Q: The target is nucleoid-associated protein GOX0603 from Gluconobacter oxydans, whose residues appear here without a prefix: MKNLAGLMKQASQMQAKMEAAQSNLASLIVDGSAGAGLVTVKLTGKGEMRDLKIDPQLADPSDIETLQDLIVAAYTDAKTKAEAASSEAMRDVTGGLDLPAGLKLPF

The starting antibody Fv has heavy (H:) and light (L:) chains, each numbered sequentially: VH: EVQLVESGPGLVKPSETLSLTCTVSRFTSKLDYWTWIRQPPGKGLEWIGGIFLGGRTDYSSWAKSRVTISVDTSKNQFSLKLSSVTAADTAVYYCARATFDVWSPAIRFDLWGQGTLVTVSS VL: DIQMTQSPSSLSASVGDRVTITCQSIKSSNIVPSGWYQQKPGKAPKLLIYEADKLQSGVPSRFSGSGSGTDFTLTISSLQPEDFATYYCAGELYNTAVTTFGQGTKVEIK

Here is the predicted structure of the unmutated complex.
């Protein structure tokens, strides 16, 4: 058997990589857009919204639904990118780990 | 059925301003984008720019210094002014509607006028 | 400065042939595919495919689009006599309405 100390060292290295990846995602900015730029958003790699810009022509009290829909679409576009970045970061963290057969990751 | 018709002089002298109007049968949605595209004889399509009904404009990089696009919703018209023309500006000029669905990532030019030839010549 | 490069510039084909036209954007330009257009001599262009792969209403199902990132393709599965025309791809600068067309591909009868 690979010794227990070696497995614990791999687990500690994976935890350190995970923490670094999460810190990097928190500082990463992804852009979302809808309506050919009429609404744009910025999210962090962890999905926190940091900016929302709305073209003034959408500020129409008689048609709030169009504005709402474009905001949701722009957010959805940005969220897809944030999820892709998170998935890529997770692959990098686990791709360097040499696990014995049958051992599961702690998460 | 929305229809678009280009109008304006077919001949423009060098250094003058080319001025075209597109008359639409009706403007459809504030999300639609009203566009000018040209095609020099025997060459490809060249996007010039466009305008939302709210007045926001976009221009190609070559057009920014010479082109003004405007809209007049009371006349169902939008227009193109291209200043300081040369022979290189000889082309068929199309107006077009660009549209998108809220959940679509990009615009599409789904309606076109039939085009008008503008010749720049002495 | 947005650029789209189509390939080939022209091709000759027979009725019934499978035709493939490719389009590539410059990766540093952040261009997304916005559509494919058909133009016959003396006529305005006609939208065939919007976004990389969606068929416009009224367009025959022999036309299809595919691709992602910087590369996208128009395919005509079985060329018909009415399909001899020039085809243009279009791309849009992300987060804007700024658009560019490829230089065109002329499809001619063999």
């Amino acid at each position: 058997m690979k010794n227990l100390a070696g497995l614990m060292k791999q687990a500690s290295q994976m935890q350190a990589k995970m923490e670094a990846a999460q810190s990097n995602l928190a500082s990463l900015i992804v852009d979302g857009s809808a309506g050919a730029g009429l609404v744009t958003v910025k999210l962090t790699g962890k999905g926190e919204m940091r900016d929302l810009k709305i073209d003034p022509q959408l500020a129409d009290p008689s048609d709030i639904e169009t504005l709402q829909d474009l905001i949701v679409a722009a957010y959805t576009d940005a969220k897809t990118k944030a999820e892709a970045a998170s998935s890529e970061a997770m692959r990098d963290v686990t791709g360097g780990l040499d696990l014995p057969a049958g051992l599961k990751l702690p998460f | 059925e929305v229809q678009l018709v280009e109008s304006g002089p077919g001949l423009v002298k060098p250094s003058e301003t080319l001025s075209l109007t597109c008359t639409v049968s009706r403007f459809t949605s504030k999300l639609d984008y009203w566009t000018w595209i040209r095609q020099p004889p025997g060459k490809g399509l060249e996007w010039i720019g466009g305008i939302f009904l709210g007045g926001r404009t976009d221009y190609s990089s070559w057009a920014k210094s010479r082109v003004t696009i405007s809209v007049d919703t009371s006349k169902n018209q939008f227009s193109l002014k291209l200043s300081s023309v040369t022979a290189a500006d000889t082309a068929v000029y199309y107006c077009a509607r660009a549209t998108f669905d809220v959940w679509s990532p990009a615009i599409r030019f789904d309606l076109w006028g039939q085009g008008t030839l503008v010749t720049v010549s002495s | 400065d947005i650029q789209m490069t189509q390939s080939p510039s022209s091709l000759s084909a027979s009725v019934g042939d499978r035709v493939t036209i490719t389009c590539q954007s410059i990766k540093s330009s952040n261009i997304v595919p916005s559509g494919w257009y058909q133009q016959k001599p003396g006529k305005a262009p006609k939208l065939l495919i919007y976004e990389a792969d969606k068929l416009q209403s009224g367009v025959p199902s022999r036309f299809s689009g595919s691709g992602s990132g910087t590369d996208f393709t128009l395919t005509i599965s079985s060329l018909q006599p009415e399909d001899f025309a020039t085809y243009y791809c279009a791309g849009e600068l992300y987060n804007t309405a700024v658009t560019t067309f490829g230089q065109g591909t002329k499809v001619e009868i063999k």

A: Every structure and binding effect here is computed rather than measured.

Q: What happens with asparagine in place of H:Phe100, tryptophan in place of H:Val102 and leucine in place of H:Ile107?

A: This mutant is predicted to be harmful relative to the starting baseline. In CDR-H3, H:Asn100 keeps phenylalanine's packing on Gly35 and adds a hydrogen bond to its backbone. H:Trp102 extends valine's contact with Asp69 and Leu70 to Ala73, and H:Leu107 packs on the previously grazed Ala36. However, H:Arg56 loses its hydrogen bond to Ala36's backbone. These contacts do not clearly explain the setback.

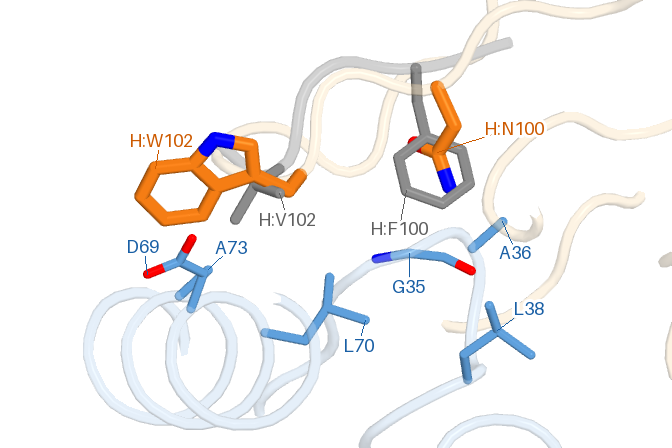
H:Trp102 and H:Asn100 (orange) replace valine and phenylalanine (gray) near target Gly35, Asp69 and Leu70 (blue). These views use one predicted model apiece and draw its polar contacts as dashes; the description keeps to bonds found in a majority of the models.

Q: And asparagine in place of H:Ile107, with tyrosine in place of both L:Thr96 and L:Ala97?

A: The predicted effect is strongly negative, with no reliable binding pose. The original residues only brush the target's loop around Ala36, which may leave little room for aromatic rings.

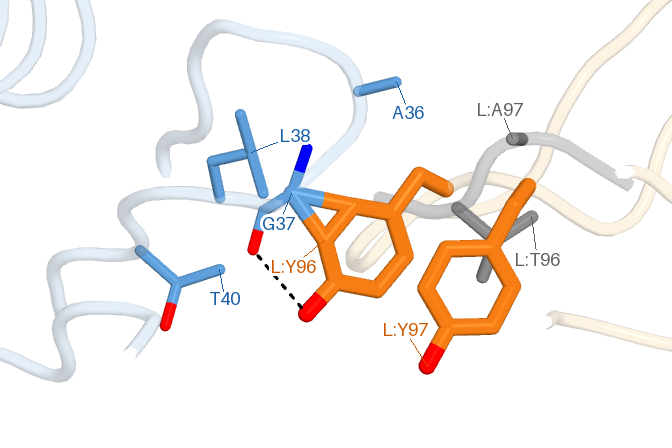
L:Tyr96 and L:Tyr97 are shown with Ala36 and Gly37.

Q: What about glycine in place of H:Lys30, serine in place of H:Phe100 and histidine in place of L:Asn95?

A: The mutant comes out far behind in the prediction, and its placement is uncertain. In CDR-H1, H:Lys30 forms salt bridges with Asp60 and Asp63, which glycine cannot do. Phenylalanine's packing on Gly35 and L:Asn95's hydrogen bond to Ser33 are also at risk.

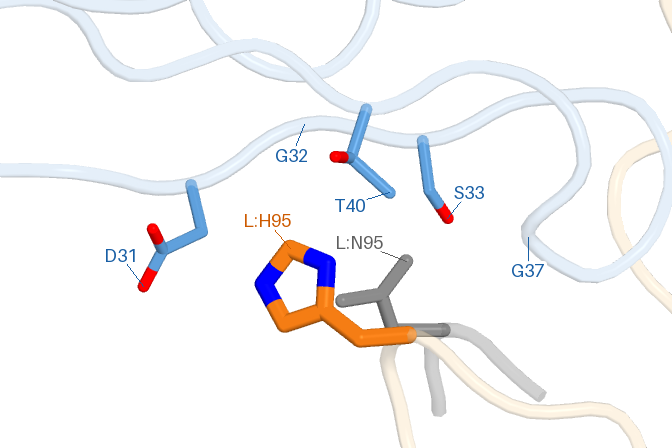
L:His95 is shown with Asp31, Ser33 and Thr40.

Q: How does arginine in place of both H:Val102 and L:Asn95 fare, with tryptophan in place of L:Tyr94?

A: It is predicted to be harmful, and no dependable pose emerges. In CDR-L3, L:Tyr94 hydrogen-bonds to Asp77, Lys81 and the backbone of Asp31 and Ser33. Tryptophan lacks its hydroxyl, while the long, charged arginines may fit poorly against Leu70 and Ser33.

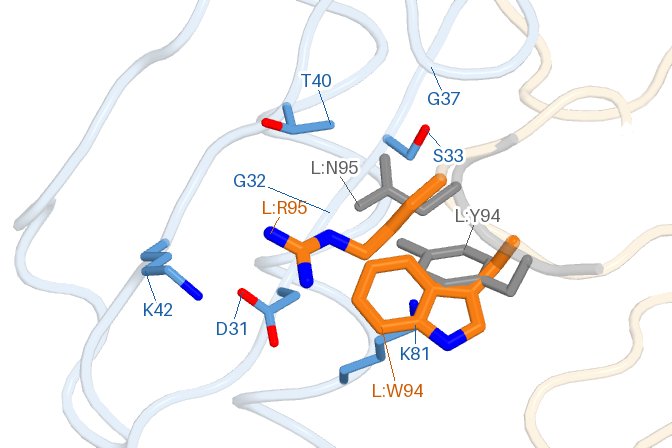
L:Trp94 and L:Arg95 are shown with Asp31, Ser33 and Lys81.

Q: What comes of tyrosine in place of H:Asp32, tryptophan in place of H:Phe52 and methionine in place of H:Ile107?

A: The predicted effect is negative. H:Tyr32, like aspartate, makes no lasting contact, and H:Trp52 in CDR-H2 covers Leu38 and Gln57 as phenylalanine does. H:Met107 gains packing on Ala36, as does H:Phe100 on Leu70. That may not offset the loss of H:Lys30's salt bridge to Asp63 and H:Arg56's bond to Ala36.

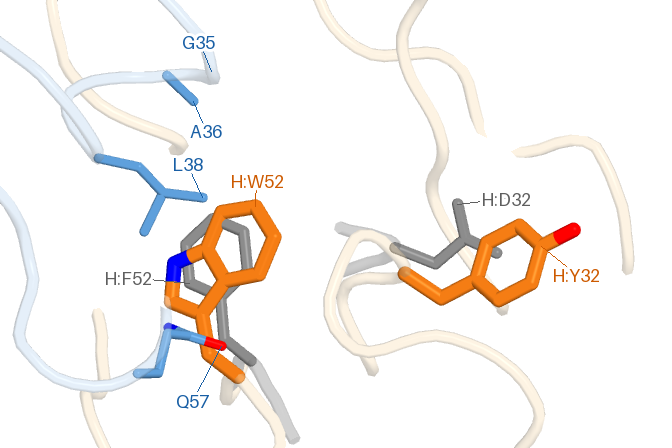
H:Trp52 and H:Tyr32 are shown with Leu38 and Gln57.

Q: Suppose we put phenylalanine in place of H:Leu31, aspartate in place of H:Gly54 and phenylalanine in place of L:Ala97?

A: That comes out behind in the prediction, without a trustworthy pose. H:Leu31 rests on Thr66, H:Gly54's backbone bonds to Gln57, and L:Ala97 skims Ala36. Larger side chains could crowd these spots.

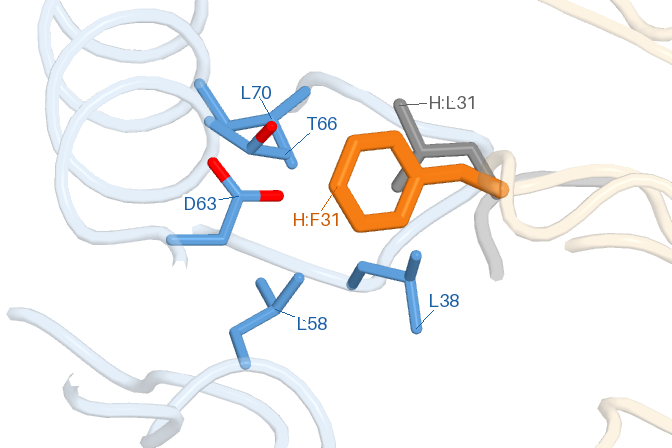
H:Phe31, overlaid on the baseline pose, is shown with Thr66 and Leu70.

Q: What about arginine in place of H:Lys30, tryptophan in place of H:Phe52 and glycine in place of L:Ala97?

A: The mutant is predicted to be harmful. Arginine preserves the positive charge facing Asp60 and Asp63, and tryptophan remains aromatic, but the pose is too uncertain to reveal a cause.

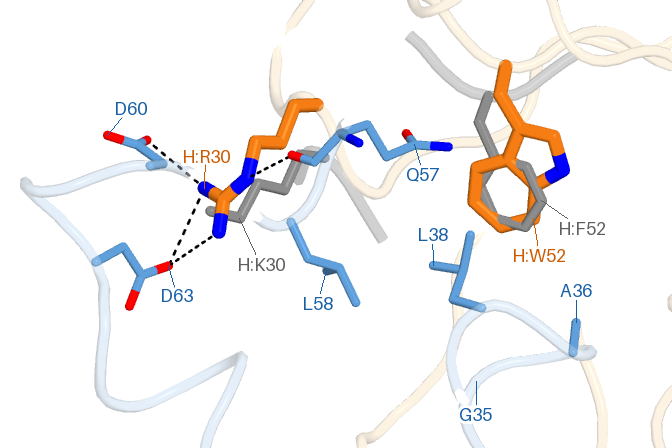
H:Arg30 and H:Trp52 are shown with Leu38, Asp60 and Asp63.

Q: And tyrosine in place of H:Val102, serine in place of L:Tyr94 and tryptophan in place of L:Thr96?

A: The predicted effect is negative, again with no settled pose. Serine is probably too short to span tyrosine's partners, and the new rings may crowd Leu70 and Ala36.

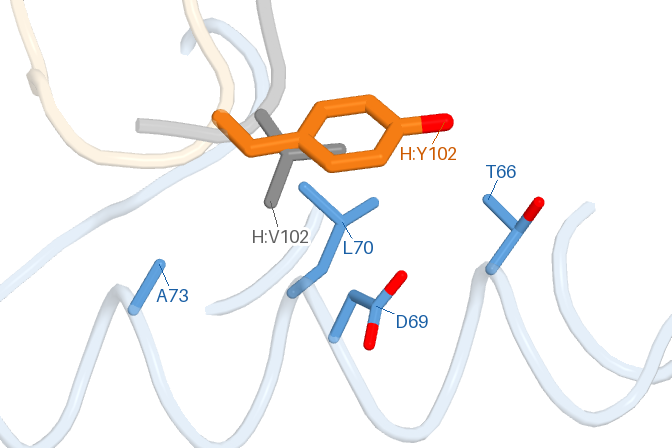
H:Tyr102 is shown with Asp69, Leu70 and Ala73.

Q: How about asparagine in place of H:Phe100, tryptophan in place of H:Val102 and glutamine in place of L:Glu92?

A: This comes out ahead in the prediction and becomes the baseline. H:Asn100's amide again bonds to Gly35's backbone, which phenylalanine's ring cannot do, and H:Trp102 retains contact with Asp69 and Leu70. H:Lys30 gains a backbone hydrogen bond to Gln57, although H:Trp103 loses Val72 and Ala73, and H:Arg56 its bond to Ala36.

L:Gln92 only grazes Ala36, as glutamate does, but removes a negative charge, possibly useful against this aspartate-rich surface. The first mutant shares the changes at H:100 and H:102, so the difference lies in gaining L:Gln92, keeping H:Ile107, or both.

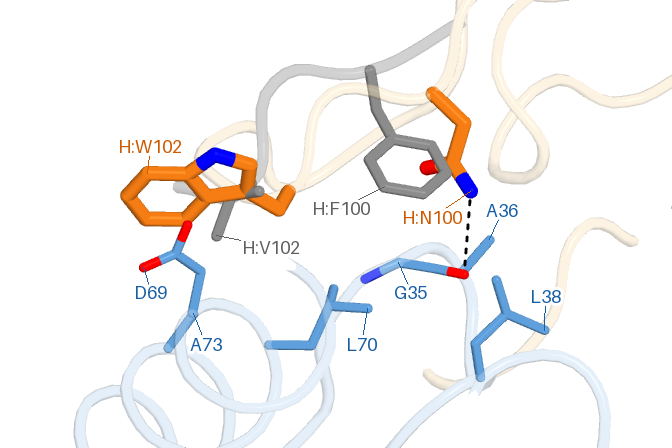
H:Trp102 and H:Asn100 are shown with Gly35, Asp69 and Leu70.

Q: What happens with phenylalanine in place of H:Tyr33, valine in place of H:Trp102 and valine in place of L:Ile31?

A: The mutant is predicted to be helpful, and all three changes enter the baseline. H:Val102 covers Asp69 and Leu70 just as tryptophan does, while H:Trp103 picks up packing on Val72, Ala73 and Thr76. The smaller neighbor plausibly lets that ring settle against the target's helix. H:33 and L:31 make no stable contact before or after, though indirect effects remain possible.

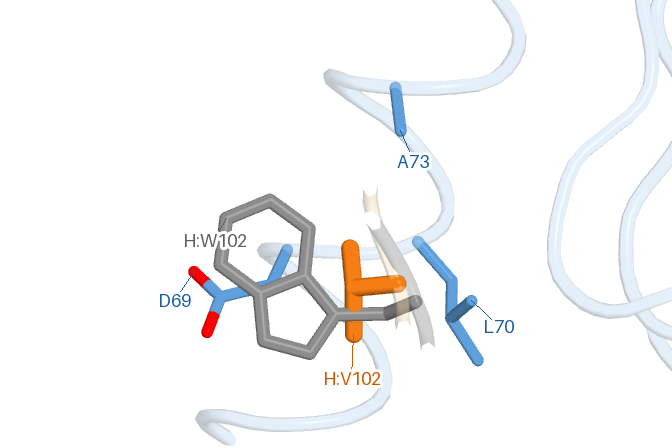
H:Val102, replacing tryptophan, is shown with Asp69, Leu70 and Ala73.

Q: What about phenylalanine in place of H:Leu31, with isoleucine in place of both H:Arg56 and L:Thr96?

A: The predicted effect is strongly negative, leaving no credible pose. Isoleucine's side chain cannot supply H:Arg56's hydrogen bond to Gly37's backbone, and phenylalanine may overfill leucine's spot against Thr66 and Leu70.

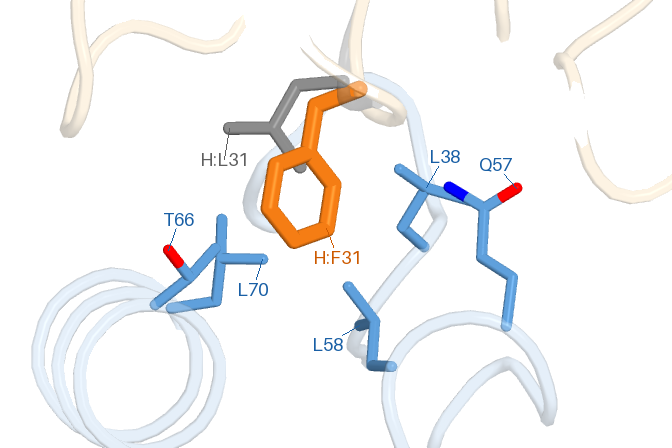
H:Phe31, overlaid on the baseline pose, is shown with Leu58, Thr66 and Leu70.

Q: And tyrosine in place of H:Arg56, phenylalanine in place of L:Tyr94 and valine in place of L:Asn95?

A: This comes out far behind in the prediction. H:Tyr56 rests on Asp55 instead of bonding to Gly37. L:Phe94 and L:Val95 still lie against the strand around Ser33, but without hydrogen bonds, and H:Lys30 loses its bond to Gln57. Packing seems a poor substitute on this polar surface.

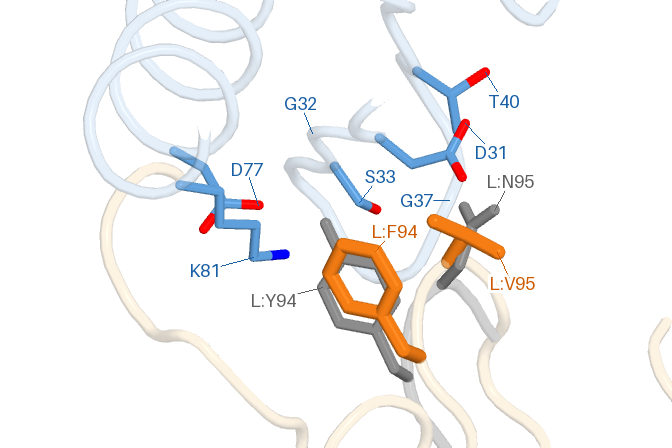
L:Phe94 and L:Val95 are shown with Ser33, Asp77 and Lys81.

Q: How does tyrosine in place of H:Leu53 fare, with asparagine in place of H:Gly54 and glutamine in place of L:Tyr94?

A: It is predicted to be harmful. L:Gln94 keeps the bonds to Asp77 and Lys81 but loses Asp31 and Ser33, suggesting that tyrosine's hold on the strand matters. H:Tyr53, like leucine, only brushes Gln57, and H:Asn54 trades a bond to Gln57 for one to Asp55. H:Arg56 gains Leu38 packing and a salt bridge to Asp55, but H:Lys30 leaves Thr66 and H:Trp103 leaves Thr76.

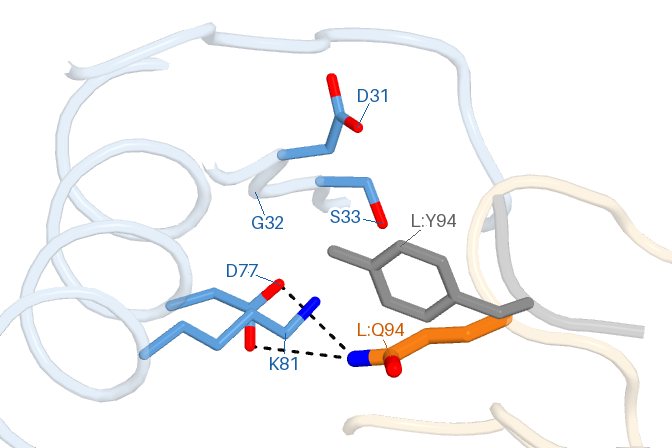
L:Gln94 is shown with Ser33, Asp77 and Lys81.

Q: What about methionine in place of H:Leu31, threonine in place of H:Ile107 and proline in place of L:Tyr94?

A: The predicted effect is negative. H:Met31 preserves leucine's packing, and H:Thr107 still just skims Ala36. L:Pro94 keeps none of tyrosine's contacts, probably outweighing gains by H:Lys30 on Leu58 and H:Arg56 on Ala36 and Gly37.

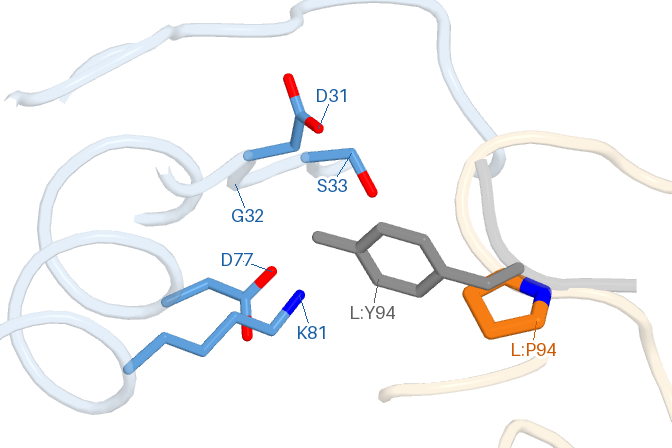
L:Pro94 is shown with Asp31, Ser33 and Asp77.

Q: Suppose we put arginine in place of H:Lys30, leucine in place of H:Asn100 and isoleucine in place of L:Asn95?

A: The mutant is predicted to be very harmful. H:Arg30 keeps the salt bridge to Asp63 and reaches Leu58, but gives up Asp60 and Thr66. H:Leu100 and L:Ile95 pack on Gly35 and Ser33 respectively without the asparagines' hydrogen bonds. H:Arg56's regained bond to Ala36 apparently cannot compensate.

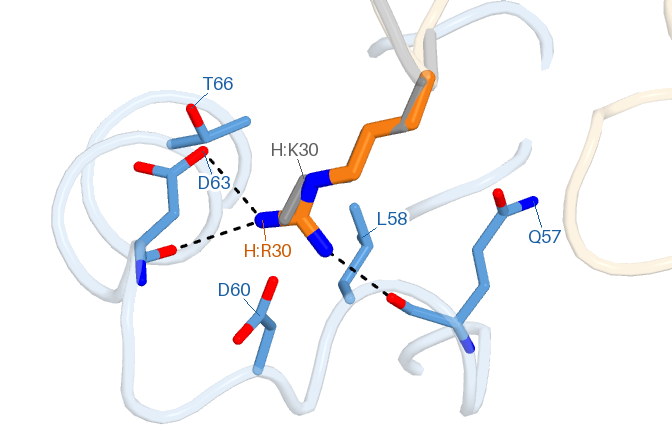
H:Arg30 is shown with Gln57, Asp60 and Asp63.

Q: And arginine in place of H:Lys30, serine in place of H:Phe52 and aspartate in place of L:Tyr94?

A: That comes out behind in the prediction. H:Arg30 again misses Asp60. H:Ser52 bonds to Gln57 but abandons Leu38, which H:Arg56 now touches. L:Asp94 forms a salt bridge with Lys81, yet loses the strand and sits near Asp77, where like charges probably repel.

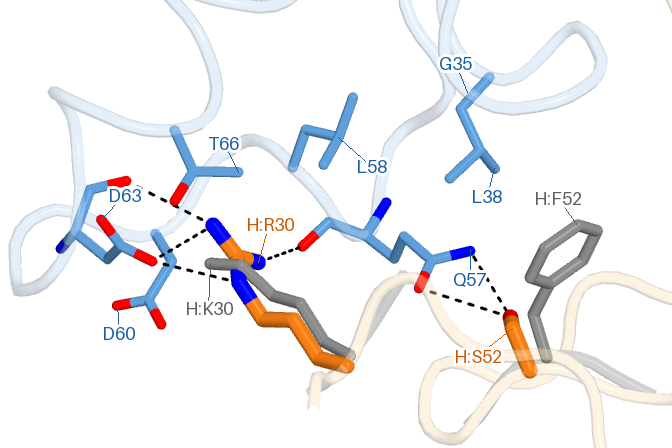
H:Arg30 and H:Ser52 are shown with Leu38, Gln57 and Asp63.

Q: What comes of phenylalanine in place of H:Asn100, leucine in place of H:Ile107 and isoleucine in place of L:Val31?

A: The predicted effect is negative. H:Leu107 and H:Arg56 gain contact with the Ala36 loop, while L:Ile31 stays clear of the target. The hydrogen bonds from H:100 to Gly35 and H:Lys30 to Gln57 disappear, and may matter more than the added contact.

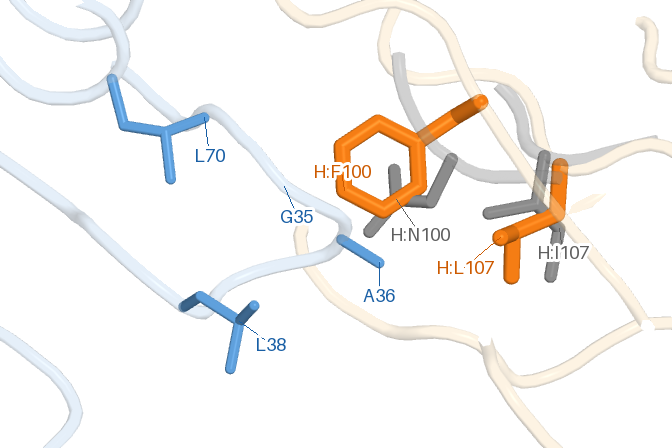
H:Phe100 and H:Leu107 are shown with Gly35 and Ala36.

Q: How about asparagine in place of H:Leu53, tryptophan in place of L:Tyr94 and isoleucine in place of L:Thr96?

A: This is predicted to be harmful. H:Asn53 and L:Ile96 remain marginal contacts. L:Trp94 lies along the strand and keeps a backbone bond to Ser33, but loses the bonds to Asp31, Asp77 and Lys81. L:Asn95 also loses Ser33, perhaps displaced by the larger ring.

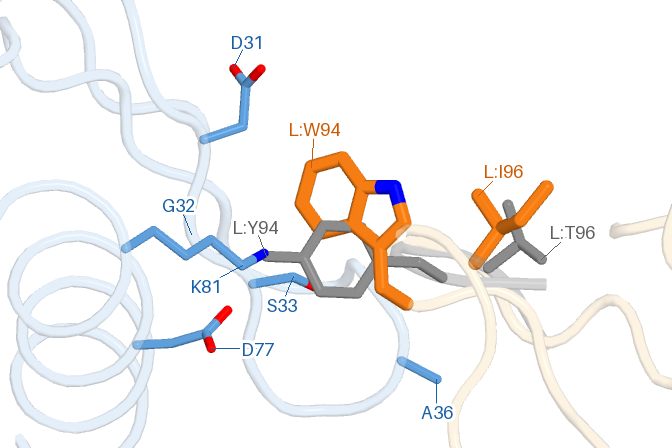
L:Trp94 and L:Ile96 are shown with Ser33, Ala36 and Asp77.

Q: Which design is best overall?

A: The tenth mutant comes out far ahead of the start in the prediction, with a confidently modelled interface. It carries H:Phe33, H:Asn100, L:Val31 and L:Gln92, with H:Val102 restored: VH: EVQLVESGPGLVKPSETLSLTCTVSRFTSKLDFWTWIRQPPGKGLEWIGGIFLGGRTDYSSWAKSRVTISVDTSKNQFSLKLSSVTAADTAVYYCARATNDVWSPAIRFDLWGQGTLVTVSS VL: DIQMTQSPSSLSASVGDRVTITCQSIKSSNVVPSGWYQQKPGKAPKLLIYEADKLQSGVPSRFSGSGSGTDFTLTISSLQPEDFATYYCAGQLYNTAVTTFGQGTKVEIK

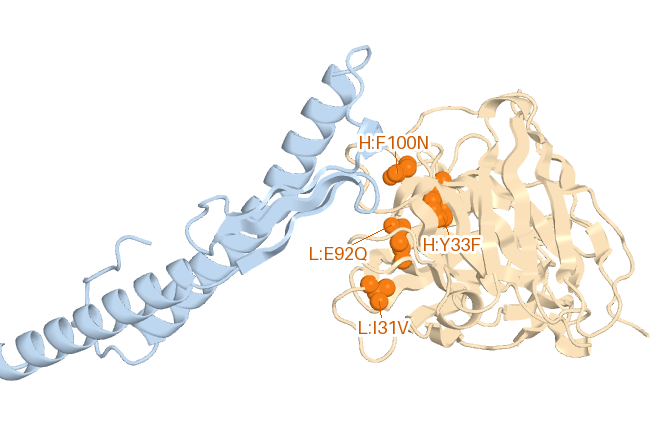
The final complex shows the target in pale blue, the binder in pale orange and side chains differing from the start as orange spheres.

Q: What does this target want from a binder?

A: Changes come in groups, so individual preferences are inferences. The predictions favor hydrogen bonding along the target's strand and loop: L:Tyr94 linking Asp31 and Ser33 to Asp77 and Lys81, L:Asn95 at Ser33, H:Asn100 at Gly35 and H:Arg56 at Gly37. They also favor lysine at H:30 for Asp60 and Asp63, and glycine at H:54 beside Gln57.

The preferred nonpolar contacts are H:Leu31 on Thr66 and Leu70, H:Phe52 on Leu38, and a compact H:Val102 beside H:Trp103, whose ring covers Val72, Ala73 and Thr76. The predictions argue against trading hydrogen-bonding side chains for hydrophobic ones, placing bulky rings near Ala36, or bringing negative charge close to Asp77.